The target is a DnaJ domain-containing protein from Bacillota: MNDEEFRRTFGGYQGQQQGYGGYGQGSYANPLNDFKTKYKESCEVLGIPEDTNIYEVKTAYRKMAKKYHPDINKDPGATEMFQKINEAYEFLSEENINRYKQMNKN

Our starting binder is a nanobody: EVQLLESGGGEVQPGGSLRLSCAASGFTISKAIMSWYRQAPGKQREWVSVILLDGYTLYAESVKGRFTISRDNAKNTLYLQMSSLRAEDTAVYYCAKEVLYREGGIVKAYNYWGQGTLVTVKP

We number residues sequentially along each chain, without an antibody scheme. Every structure and every change in binding here is computed rather than measured.

The site spans helical stretches of the target, from K58 to K66 and from T79 to E90, and a loop between them carrying H69, P70, D71 and I72. The nanobody's CDR2 sits around target Y61 and R62, CDR1 meets target F82, and CDR3 runs from the loop to target Q83. Framework residues Y37 and W47 also meet the loop. We compare each variant with the running best and carry it forward only if it ranks higher.

## Round 1: L100G

We begin in CDR3 with L100G, replacing a leucine that rests against target F82 and Q83. The variant is predicted to bind less strongly than the running best. Glycine only grazes Q83, the binder shifts, and its R102 loses a salt bridge to target E80. The leucine's bulk probably helps seat CDR3.

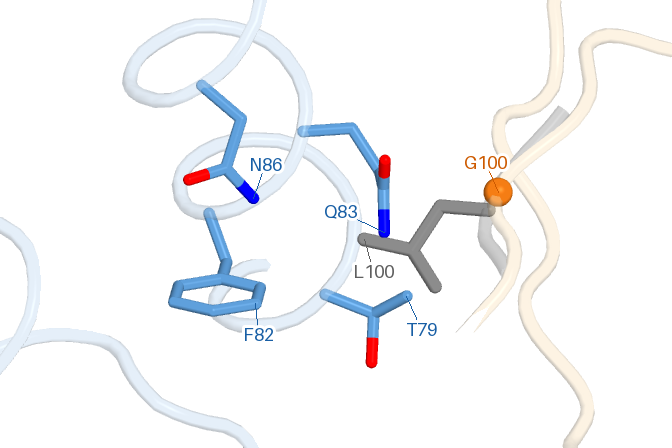
L100G beside target F82 and Q83, with the old side chain in gray, the new residue in orange and target residues in blue. Dashes in these pictures mark polar contacts in a single prediction; only those that persist from model to model count as bonds in the text.

## Round 2: I33L, Y56G, Y110R

In CDR1, I33 touches target F82; in CDR2, Y56 leans on target R62; in CDR3, Y110 has no steady partner. Together, I33L, Y56G and Y110R are likely an improvement, and we carry all three forward. L33 keeps the F82 contact, G56 nearly lets go of R62, and R110 finds no lasting contact. These contacts don't explain the gain, and we cannot credit any one replacement.

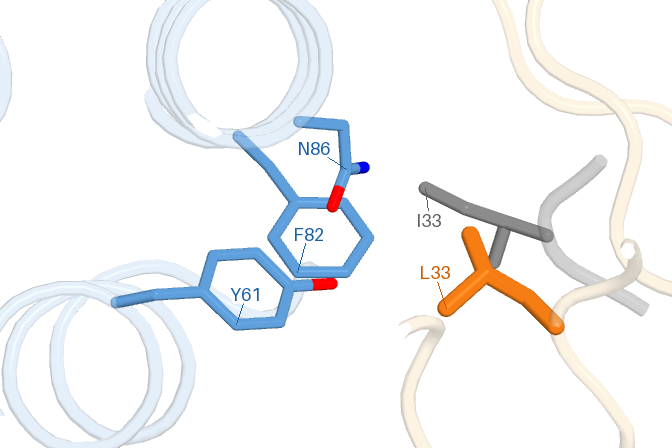
I33L with target Y61, F82 and N86.

## Round 3: A109K

A109K replaces a CDR3 alanine that just brushes target T79. The prediction is a large affinity gain, and this becomes the running best. The lysine lies against target P70 and forms a salt bridge with target D71. Its length and positive charge seem well matched to this acidic spot on the loop.

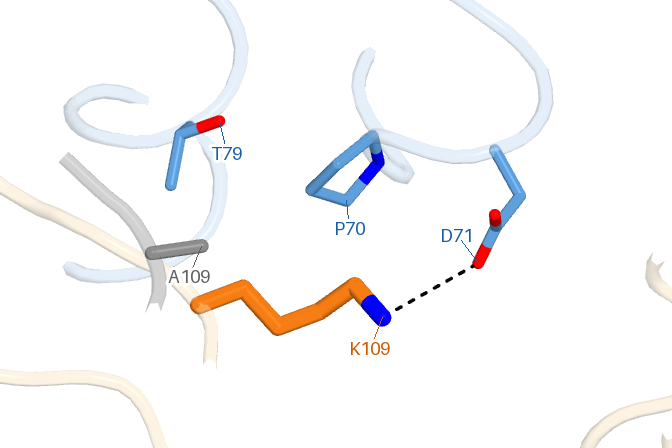
A109K with target P70, D71 and T79.

## Round 4: E98K

In CDR3, E98 hydrogen-bonds to target H69 but sits near the like charge of target D71. The binder bearing E98K is modelled to engage far less tightly than the running best. K98 pairs with D71, but the H69 bond goes, the pose moves, and binder K109 loses its bridge. The two lysines may be competing for one carboxylate.

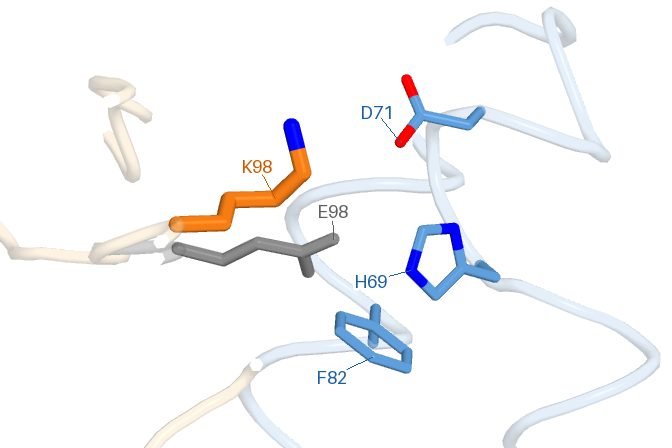
E98K with target H69, D71 and F82.

## Round 5: L33H

L33H puts histidine where CDR1's leucine meets target F82. We expect this variant to bind far less strongly than the running best. In a shifted pose, H33 hydrogen-bonds to target D3 and touches target F6, while binder L53 loses its hold on target Y61. A polar ring is probably a poor substitute for leucine beside F82.

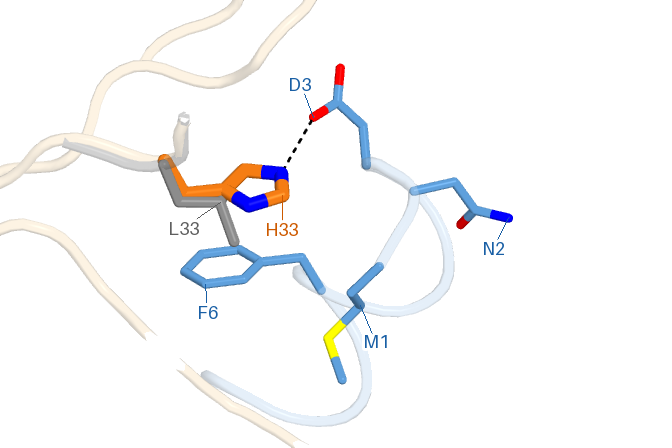
L33H with target D3 and F6, the old binder laid onto the new pose.

## Round 6: L33K

L33K replaces the same leucine, against target F82, with lysine. This is likely a major setback. No reliable pose emerges, so we have no new contacts to read, though burying a charge against a phenyl ring is plausibly costly.

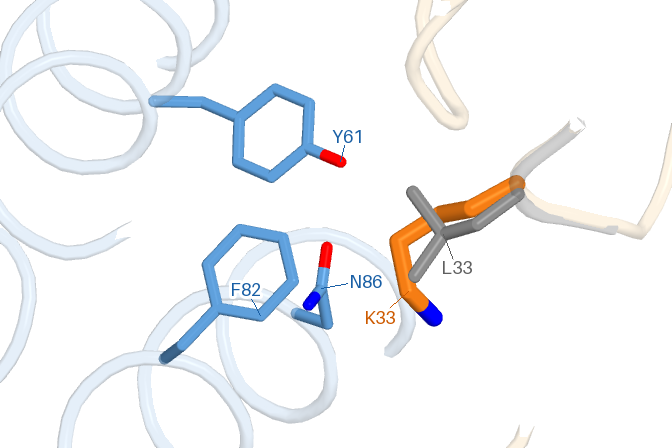
L33K laid onto the earlier pose, with target Y61, F82 and N86.

## Round 7: L58I, R102Q, V107H

CDR2's L58 touches target A65 and K66. In CDR3, R102 pairs with target E80, and V107 lies across target T79, E80 and Q83. For L58I, R102Q and V107H together, predicted affinity is about level, so the running best stands. I58 keeps only K66, Q102 gives up the salt bridge, and H107 hydrogen-bonds to Q83. Losses and gains may cancel, or each may matter little.

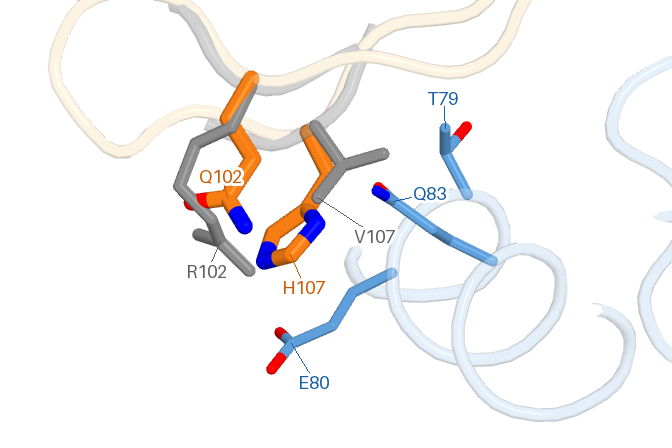
V107H and R102Q with target T79, E80 and Q83, the old binder laid onto the new pose.

## Round 8: L53Y, D54E, L58R

All three replacements fall in CDR2. L53 nestles among target Y61, N86, Y89 and E90, with a backbone hydrogen bond to Y61. D54 bridges to target R62, and L58 meets target A65 and K66. The binder bearing L53Y, D54E and L58R is predicted to engage far less tightly. Its placement is uncertain; the larger side chains may crowd the site, but we cannot single one out.

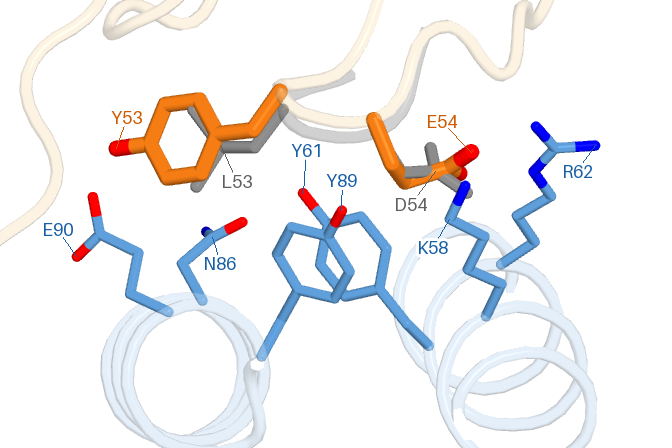
L53Y and D54E laid onto the earlier pose, with target Y61, R62, N86 and Y89.

## Round 9: L33I, L100F, K109A

Here L33I and L100F change the leucines against target F82, while K109A removes the lysine at target P70 and D71. The variant is computed to bind less strongly than the running best. The pose moves, I33 stays on F82, and F100 additionally reaches target P70 and T79, but A109 holds nothing steadily. The missing salt bridge is a plausible cause, though it isn't isolated here.

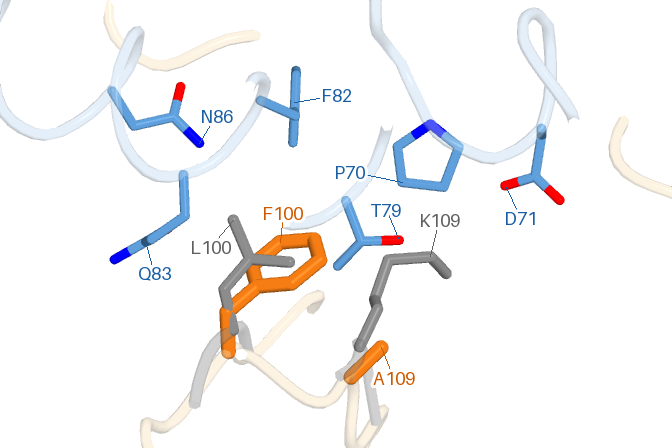
L100F and K109A with target P70, D71, T79, F82 and Q83.

## Round 10: E98K, L100F, K109A

Now we combine E98K, L100F and K109A, at CDR3 positions that meet target H69, F82 and D71, respectively. The combination is likely a setback. In an altered pose, K98 bridges to D71 without bonding to H69, F100 touches target T79, F82 and Q83, and A109 only skims T79. In this company, a bridge from position 98 apparently cannot stand in for the E98 and K109 arrangement.

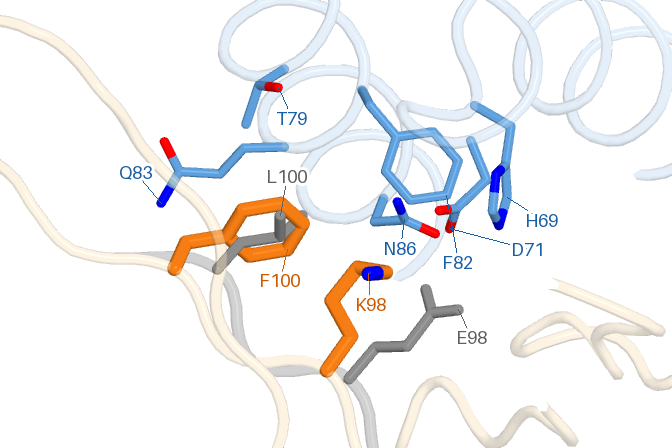
L100F and E98K with target H69, D71, F82 and Q83.

## Round 11: D54Y, R102H, V107Q

Binder D54 and R102 form salt bridges with target R62 and E80, respectively, and V107 rests on target T79, E80 and Q83. D54Y, R102H and V107Q bring a large predicted affinity loss. Q107 keeps the same neighbors and Y54 reaches target K58, but both bridges vanish. The binder also shifts, losing the backbone bond between its L53 and target Y61. Since the E80 bridge seems dispensable in round 7, suspicion leans toward CDR2.

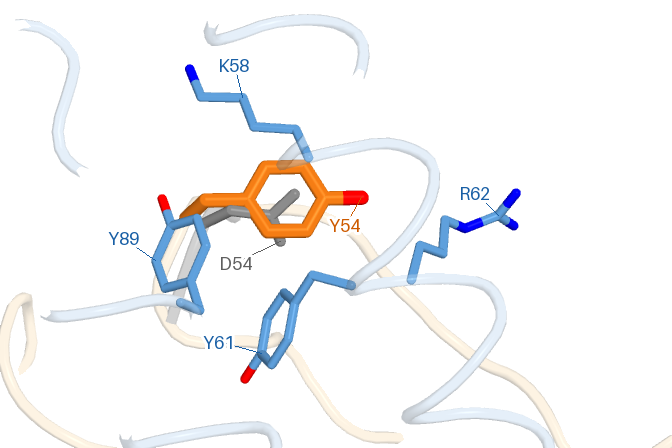
D54Y with target K58, Y61, R62 and Y89.

## Round 12: L53W, E98N, K109H

Binder L53, E98 and K109 make polar links to target Y61, H69 and D71, respectively. The binder bearing L53W, E98N and K109H is expected to engage far less tightly. It changes position: W53 retains only target N86 and Y89, N98 has no stable partner, and H109 makes only glancing contacts. Any of the lost links could contribute.

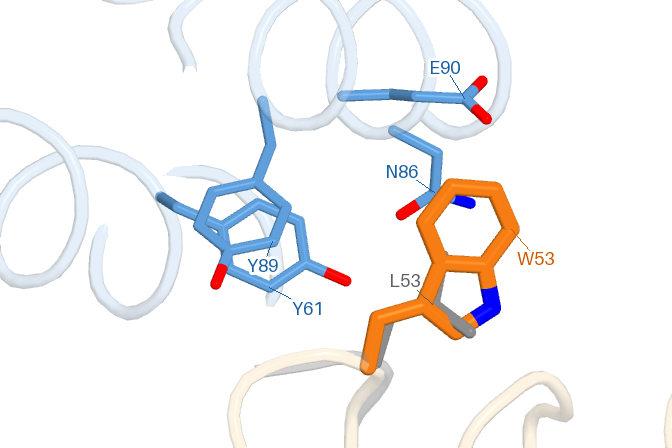
L53W with target Y61, N86, Y89 and E90, the old binder laid onto the new pose.

## Round 13: D54P

D54P alone replaces the CDR2 aspartate that pairs with target R62 and touches target Y61 and Y89. The variant is predicted to bind far less strongly. Proline touches target K58, Y61 and Y89, but the salt bridge is gone, as is the backbone bond from binder L53 to Y61. Both the missing charge and proline's constrained backbone may matter.

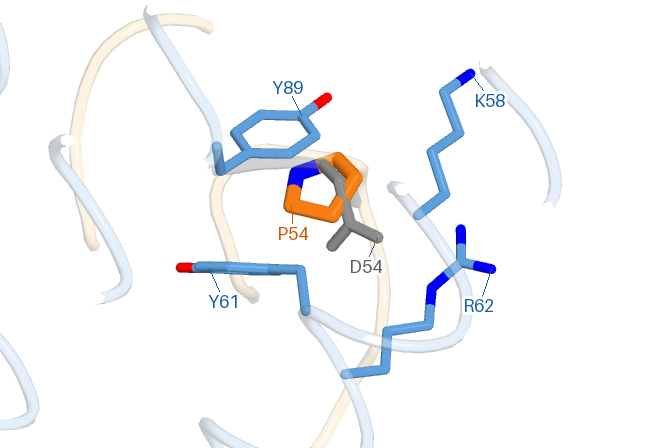
D54P with target K58, Y61, R62 and Y89, the old binder laid onto the new pose.

## Round 14: K109S

K109S shortens the CDR3 side chain that reaches target P70 and D71. It is likely a step backward. Serine makes no steady contact, and the binder shifts, its R102 gaining a bridge to target E87. As with alanine, the explanation seems to be too little reach and no charge.

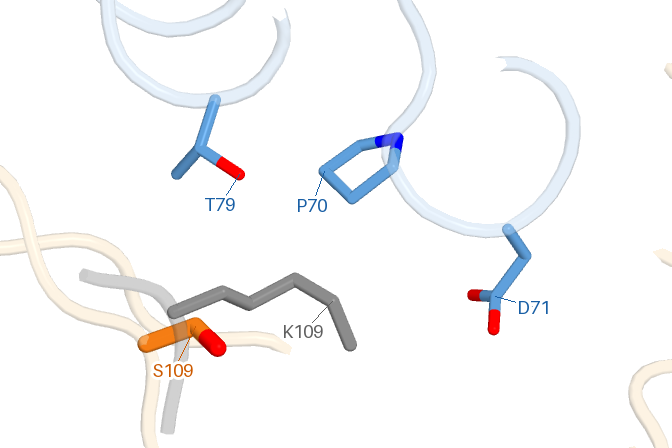
K109S with target P70, D71 and T79.

## Round 15: Y101V

Y101V replaces a CDR3 tyrosine that only grazes target Q83. Predicted affinity is about unchanged, and we keep the running best. Valine has no steady contact, suggesting that this side chain adds little to the interface.

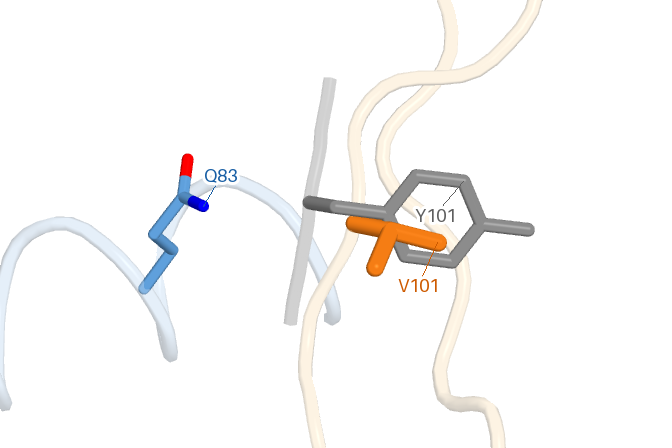
Y101V with target Q83.

## Round 16: L33Y, L53K, K108L

Binder L33 meets target F82, L53 sits against target Y61 and Y89, and CDR3's K108 brushes target T79. The binder bearing L33Y, L53K and K108L is modelled to engage far less tightly. It cannot be placed with confidence. Losing both interface leucines is a plausible reason, but the effects cannot be separated.

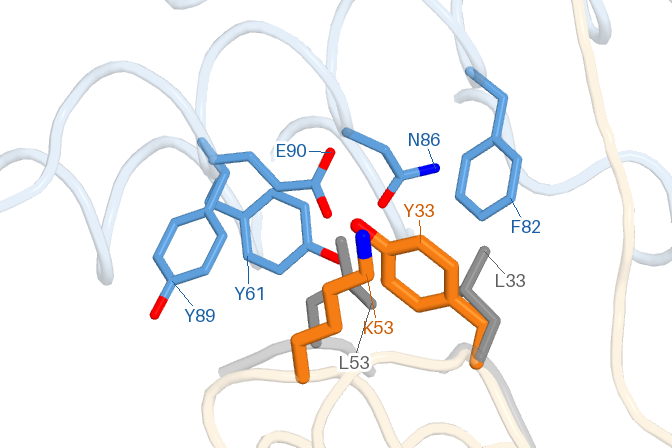
L33Y and L53K laid onto the earlier pose, with target Y61, F82, N86 and Y89.

## What the predictions favor

The overall best is the round 3 variant, carrying I33L, Y56G, A109K and Y110R. It ranks far above the start, and its interface is confidently predicted.

Here is its sequence: EVQLLESGGGEVQPGGSLRLSCAASGFTISKALMSWYRQAPGKQREWVSVILLDGGTLYAESVKGRFTISRDNAKNTLYLQMSSLRAEDTAVYYCAKEVLYREGGIVKKRNYWGQGTLVTVKP

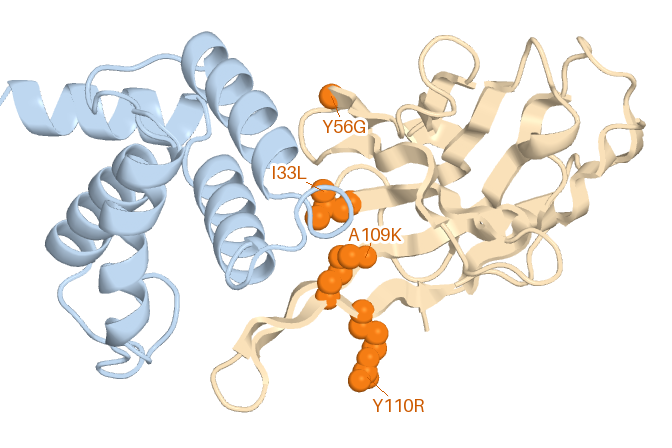
The whole final complex, with the target pale blue, the binder pale orange and side chains that differ from the start as orange spheres.

So what does this target want? The predictions favor a nonpolar center flanked by well-placed charges. In the center, binder position 33 suits an aliphatic side chain and position 100 needs bulk such as leucine's, both against target F82. On one flank, binder L53 and D54 hold target Y61 and R62, although L53 is varied only alongside other replacements. On the other, binder K109 reaches target D71, the clearest single gain, while E98 bonds to target H69. The framework's Y37 and W47 also contact that loop but remain untested.

Binder position 101 appears tolerant, as do 58, 102 and 107 in one combination. The predictions argue against polar or charged residues at 33, glycine at 100, proline at 54, short side chains at 109, and lysine at 98, even though that lysine gains a salt bridge.